The target is a bacterial CGGC domain-containing protein, or one domain of it: MKIAILVNESTMDRCTGKGCFNAFYQQIDAFKSYSPEVELLGFTHVGGDLEHKIEKMINNGVDVVHLSSCLRAKYPEYQHLAHRLAEHFKVVGYTHGSEKGKSRDSISLDKKQRKVI

The starting binder is a nanobody: DVQLVESGGGLVQPGGSLRLSCAYSGSTSNIYIVDWYRQAPGKERELVAGILRGLTGYADSTNYADSVKGRFTISRDSAKNTVYLQMNSLKPEDTAVYYCNADSYSGDKVYSYWGQGTQVTVSS

Co-folded model of the target and the binder:
């Protein structure tokens, strides 16, 4: 299982991501159901060239993208972002703490299935 | 609630072109993806093309069935709440009823909306 974490851009101004890394390495909160072999292949914010970052995650074989608990708390386009990512990945809409956020609950999306064939 | 209205279908010769429109109205703020499907007689409804509204400051994202790549182009006009399907180099196998589809999201709930469909017939 290969995963990546996206954080809010403004969060990177004032914190080191310790909450997300702690939850991942201890396999707690949003990461409690992963096997010990889980690989964290990316940790970045949602700003900049987001579409290039998505392409990199696809090419690196990411299966699941986690949206950080700070994204859920602060990012106005949280739901829209989750649906953009669900085109290619399973989306888990939090990292540390509870599935029930202070301002909104976490979104959870399977990779979007389409009948193309 | 969301309403979708397709238009622009008709009869064309092979090699011809048509432009389909899907106008959507109602509570549209949580619509991110608008898809075109088609259904030929005796066949399952299949995805033709989809467009995902880009995040603020980002371009829209599009996808196509392999059978229409290079011939069909999906686009969106946000000012008119309309999605278009430009269909070029039409073939008899493109003959179908074309449906516009959108999902609207409210919390964890998903509501799926469909238009009534528009007939496209490609025939000599």
């Amino acid at each position: 299982m290969k995963i990546a974490i996206l954080v809010n851009e403004s969060t990177m101004d004032r914190c080191t991501g310790k909450g997300c890394f702690n939850a991942f390495y201890q396999q707690i909160d949003a990461f409690k159901s992963y096997s010990p072999e889980v690989e964290l292949l990316g940790f970045t914010h949602v700003g900049g060239d987001l579409e290039h970052k998505i392409e990199k995650m696809i090419n690196n074989g990411v299966d699941v993208v986690h949206l950080s608990s700070c994204l859920r708390a602060k990012y106005p386009e949280y739901q829209h972002l989750a649906h953009r990512l669900a085109e290619h990945f399973k989306v888990v809409g939090y990292t540390h703490g509870s599935e029930k956020g202070k301002s909104r609950d976490s979104i959870s999306l399977d990779k979007k299935q389409r009948k193309v064939i | 609630d969301v309403q979708l209205v397709e238009s622009g279908g008709g009869l064309v010769q092979p090699g011809g072109s048509l432009r389909l429109s899907c106008a959507y109205s109602g509570s549209t703020s949580n619509i991110y993806i608008v898809d075109w499907y088609r259904q030929a007689p005796g066949k399952e409804r299949e995805l033709v093309a989809g467009i995902l509204r880009g995040l603020t400051g980002y371009a829209d994202s599009t996808n196509y069935a392999d059978s229409v790549k290079g011939r069909f182009t999906i686009s969106r006009d946000s000012a008119k709440n309309t999605v278009y399907l430009q269909m070029n180099s039409l073939k008899p196998e493109d003959t179908a009823v074309y449906y516009c589809n959108a999902d609207s999201y409210s919390g964890d709930k998903v509501y799926s909306y469909w238009g009534q469909g528009t007939q496209v017939t490609v025939s000599s």

The site combines helical target residues (L50, E51, Q79, H80, L81, H83, R84, E87) with loops that include G48, E77 and K112. The binder's CDR2 lies against L50 and the stretch from E77 to E87, while CDR1 and CDR3 both reach H83 and K112. Residues are numbered sequentially along each chain, not by an antibody scheme. Nothing here has been assayed: every structure and effect on binding is a model's prediction.

## Variant 1: R53K and Y58L

With R53K and Y58L in CDR2, predicted binding is about steady. Lysine keeps the hydrogen bond to target H80, which uses the binder's backbone. Leucine gives up a hydrogen bond to the target's G48 backbone but still rests on L50. Binder Y105 also picks up target Q79, I107 and L109. The starting design remains the best design so far.

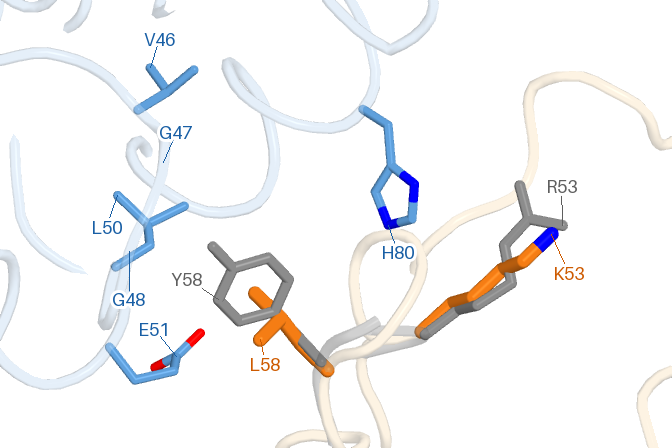
Y58L and R53K near target G48, L50 and H80, with old side chains gray, new ones orange and target residues blue. In every panel, a dashed line is a polar contact in that particular model; some don't hold up in repeat predictions, and the text doesn't count them.

## Variant 2: G54K and Y105D

Carrying G54K and Y105D, the binder is predicted to be greatly impaired, and no reliable pose emerges. G54 only grazes target H80, so there may be little room for lysine, while aspartate removes the ring that lies against target H83. Either could be responsible.

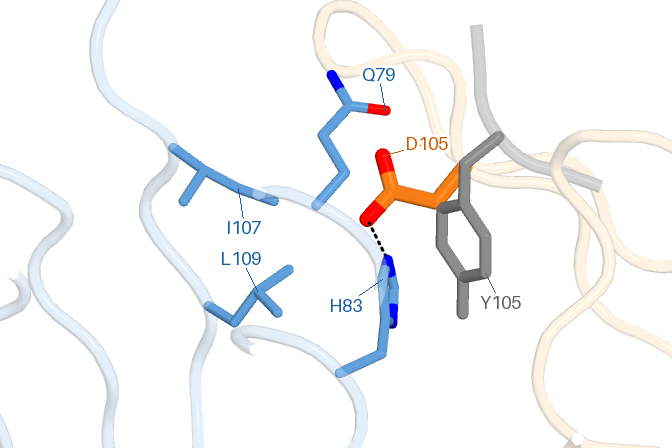
Y105D with target Q79, H83, I107 and L109.

## Variant 3: L55D and Y105H

L55D and Y105H are together computed to be very harmful, leaving the binder's placement uncertain. L55 nestles among target E77, H80 and L81, where a charged group probably makes a poor replacement for nonpolar surface. Histidine keeps a ring at binder position 105, but a smaller, more polar one.

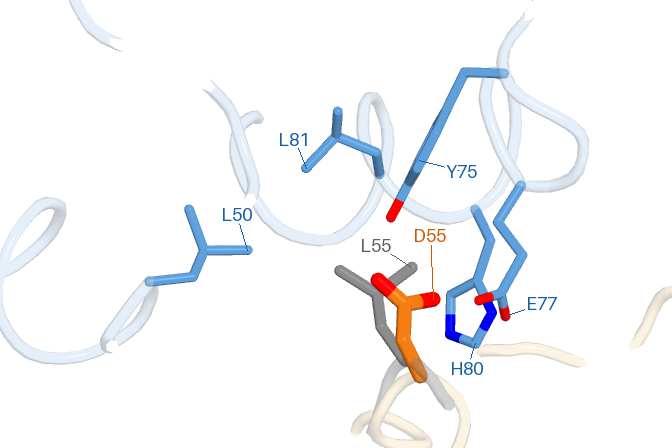
L55D, laid onto the earlier design's pose, near target E77, H80 and L81.

## Variant 4: R53Q and L55E

Introduced into this binder, R53Q and L55E are a large predicted setback, with no dependable pose. Glutamine could in principle keep the backbone bond to target H80. Suspicion therefore falls more on glutamate, which replaces the leucine's packing with a negative charge beside target E77.

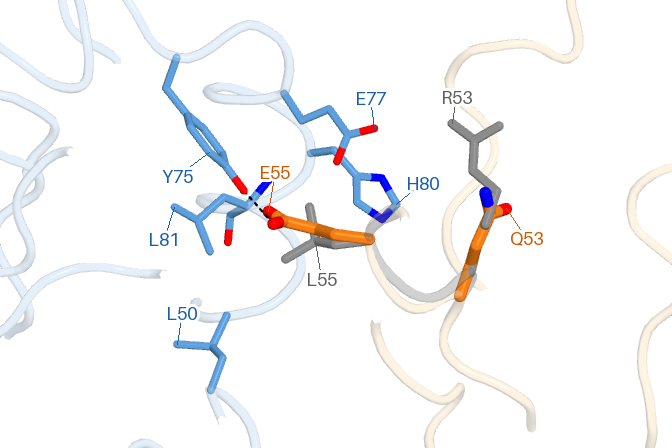
L55E and R53Q near target E77, H80 and L81.

## Variant 5: L52D and Y105L

For predicted binding, L52D with Y105L is strongly detrimental, and the model cannot settle on a complex. L52 lies against target R84 and E87, so aspartate might pair with one but repel the other. Leucine at binder position 105 lacks the flat aromatic face presented to target H83.

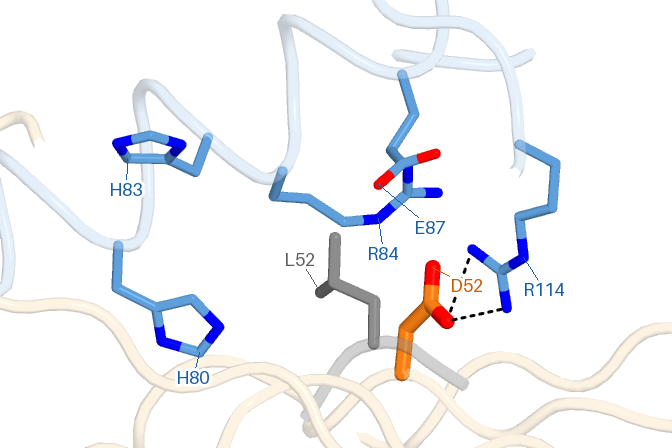
L52D with target H80, H83, R84 and E87.

## Variant 6: Y58F and D108H

Once Y58F and D108H are in the sequence, expected affinity is lower. Phenylalanine loses the bond to target G48 while touching L50 and E51, but variant 1 tolerates losing that bond. In CDR3, histidine only brushes the target near S106, as aspartate does. The contacts do not explain the decline.

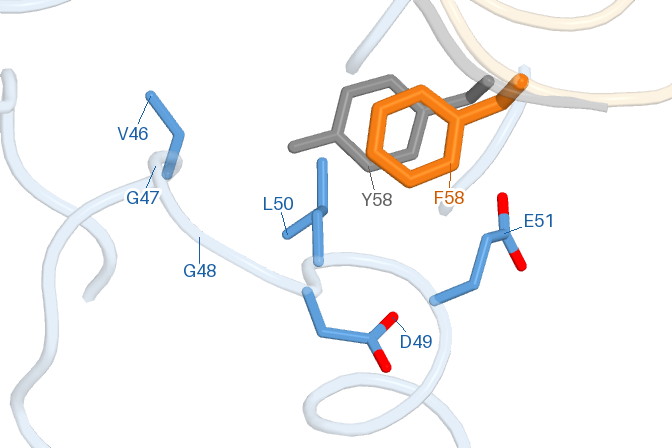
Y58F with target G48, L50 and E51.

## Variant 7: G54Y and T56S

With G54Y and T56S, predicted binding is lower and the pose is unresolved. T56 hydrogen-bonds to target E77 through both backbone and side chain, which serine could also do. A bulky ring replacing the flexible CDR2 glycine may be the greater disturbance.

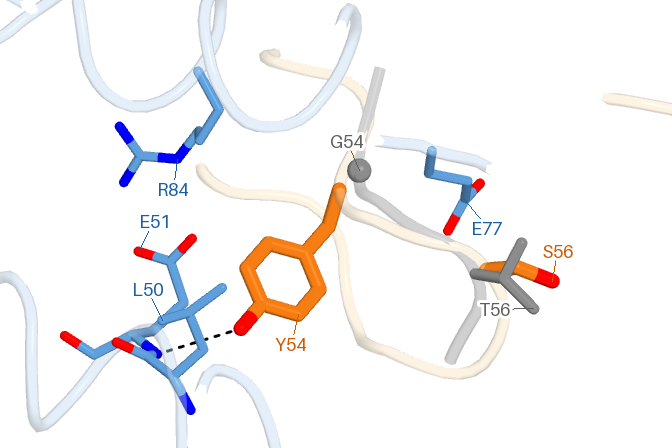
G54Y and T56S near target L50, E51, E77 and R84.

## Variant 8: Y32W and R53K

Carrying Y32W and R53K, the binder is improved in predicted binding and becomes the best design so far. In CDR1, tryptophan keeps target H80 and H83 but releases Q79, and K53 holds its backbone bond to H80. Binder Y105 now reaches target Q79 and H80, and the binder's G107 backbone bonds to H83, although contacts with target R114 and R84 lapse. The larger ring may help seat CDR3 against the helix.

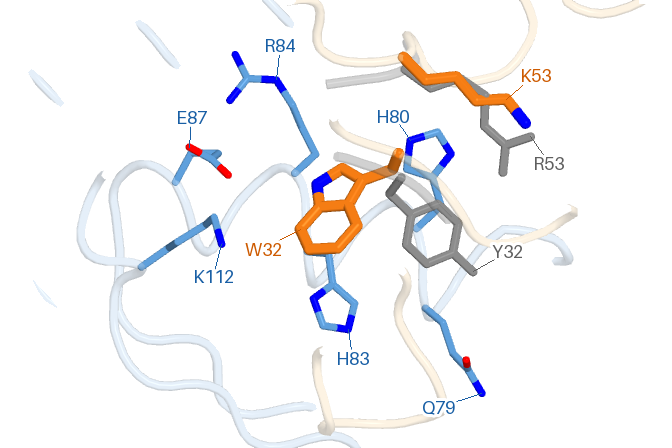
Y32W and R53K near target Q79, H80 and H83.

## Variant 9: T56V and D108Y

T56V and D108Y are modelled as very harmful, with no trustworthy pose. Valine matches threonine's shape but has no hydroxyl to offer target E77. Tyrosine adds bulk where binder D108 now touches target I107. The two effects cannot be separated.

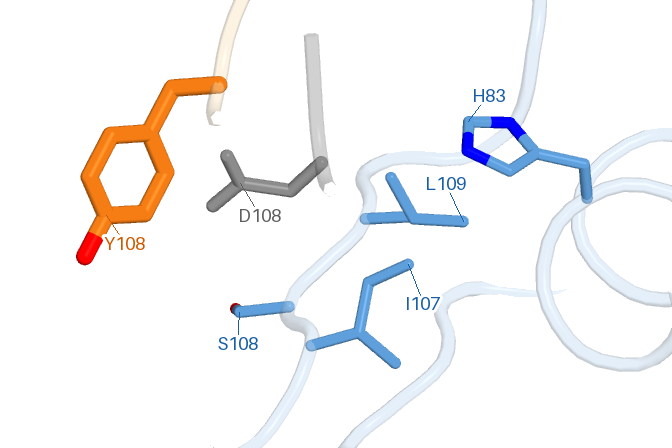
D108Y, laid onto the earlier design's pose, near target I107, S108 and L109.

## Variant 10: W32Y and T56S

W32Y and T56S are a predicted setback. Serine preserves the bonds to target E77, and tyrosine regains target Q79. However, binder Y105 leaves target H80, and binder G107 loses its backbone bonds to Q79 and H83. This reversal suggests that W32 supports the CDR3 arrangement, though serine may share in the loss.

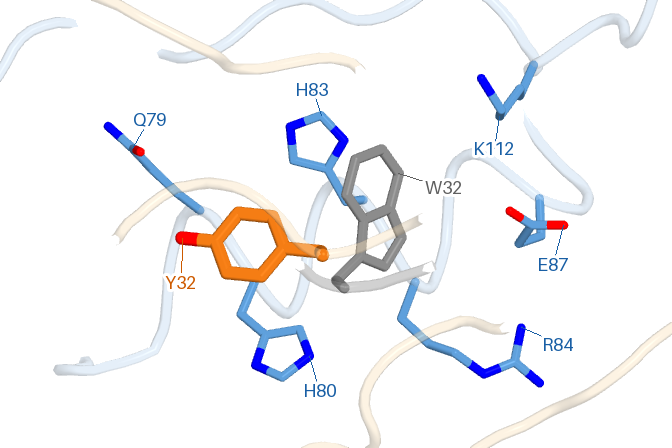
W32Y with target Q79, H80 and H83.

## Variant 11: T56H and Y105I

For computed binding, T56H with Y105I is strongly detrimental, and no convincing complex forms. Histidine may be too large to reproduce threonine's bonds to target E77. Branched isoleucine is unlikely to cover target Q79, H80 and H83 as tyrosine does.

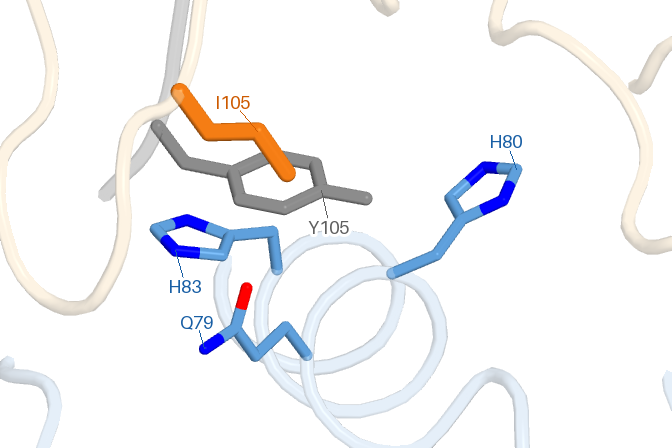
Y105I with target Q79, H80 and H83.

## Variant 12: I33R and V110T

Once I33R and V110T are in the sequence, predicted affinity is higher, and this becomes the best design so far. In CDR1, arginine trades isoleucine's packing on target K112 for a salt bridge to E87, despite the like charge of nearby K115. In CDR3, threonine turns a glancing contact into a hydrogen bond with K112. Binder W32 also bonds to target E87 as it leaves H80, while binder D103 loses its salt bridge to K112. The new polar pairings plausibly outweigh these costs.

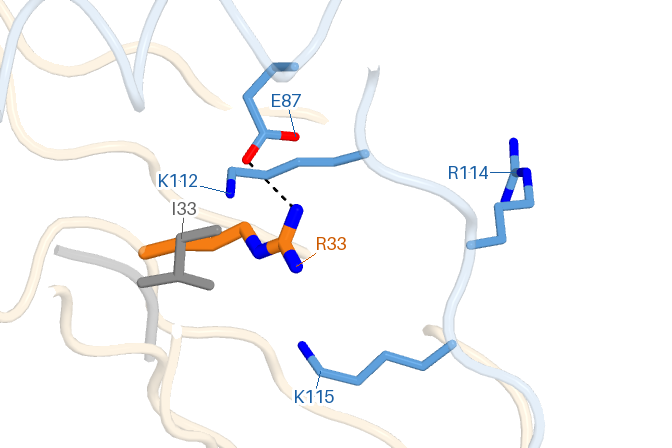
I33R with target E87, K112, R114 and K115.

## Variant 13: L55K and N101E

With L55K and N101E, predicted binding is much lower and the pose is uncertain. Both look complementary in charge: lysine is near target E77, and glutamate replaces an asparagine that bonds to target K115. Yet charges of either sign at binder position 55 have now accompanied large losses, suggesting that leucine's nonpolar packing matters more.

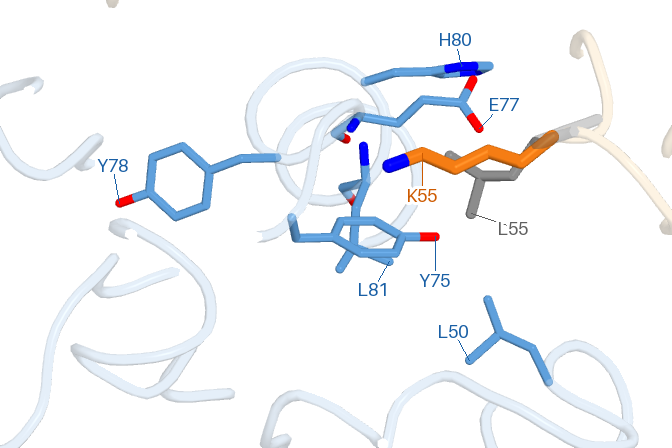
L55K, laid onto the earlier design's pose, near target E77, H80 and L81.

## Variant 14: Y58L and Y105D

Carrying Y58L and Y105D, the binder is greatly impaired in modelled binding. Leucine keeps target L50 but drops backbone bonds to V46 and G48. Aspartate hydrogen-bonds to target Q79 and H83 and forms a salt bridge with K112, but no longer packs against Q79 or H80. Binder W32 also loses target E87 and K112. Since variant 1 tolerates Y58L, the missing ring at position 105 is the likelier cause.

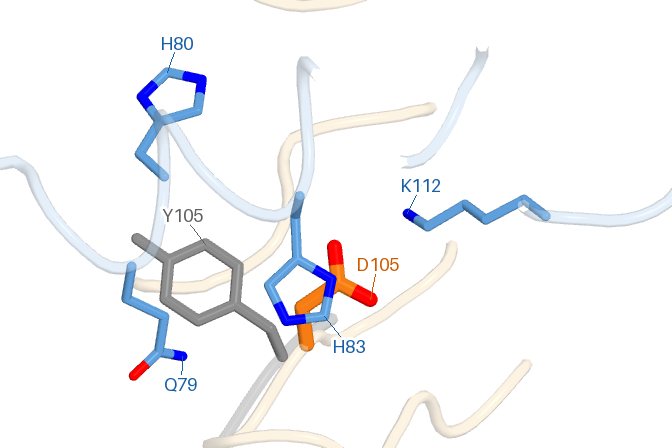
Y105D with target Q79, H80, H83 and K112.

## Variant 15: V34L and Y58L

V34L and Y58L are together predicted to be beneficial, and both are kept. Neither valine nor leucine at CDR1 position 34 touches the target consistently, and L58 again retains only target L50. Binder D108 gains a bond to the target's S108 backbone, while binder T110 loses its bond to K112. The contacts offer no clear explanation, though L34 might act by repacking the nanobody.

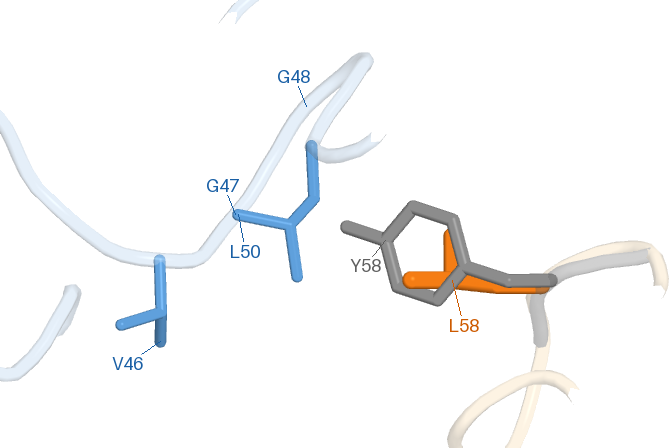
Y58L with target V46, G47, G48 and L50.

## What the target favors

Variant 15 is the best overall. It carries Y32W, I33R, V34L, R53K, Y58L and V110T, has a confidently modelled interface, and is predicted to bind far better than the starting design.

Its sequence is: DVQLVESGGGLVQPGGSLRLSCAYSGSTSNIWRLDWYRQAPGKERELVAGILKGLTGLADSTNYADSVKGRFTISRDSAKNTVYLQMNSLKPEDTAVYYCNADSYSGDKTYSYWGQGTQVTVSS

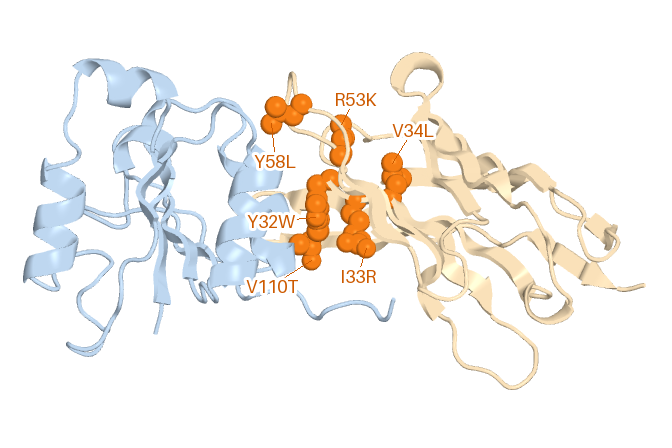
The final complex, with the target pale blue, the binder pale orange and side chains that differ from the start as orange spheres.

Because every substitution comes paired with another, preferences at single positions are inferences. The predictions favor aromatic cover for the target helix around Q79, H80 and H83, supplied by binder W32 and Y105, and a positive partner for target E87 at binder position 33. In CDR2, they favor leucines at 52 and 55 against target R84, E87, H80 and L81, and a small hydroxyl side chain at 56 for target E77. Position 53 accepts arginine or lysine, and leucine suffices at 58 for target L50. Polar N101 and acidic D103 in the binder meet target K115.

The predictions argue against charge at binder positions 52 and 55, bulk at 54 or 108, valine or histidine at 56, and replacing Y105, even with a residue that offers new hydrogen bonds.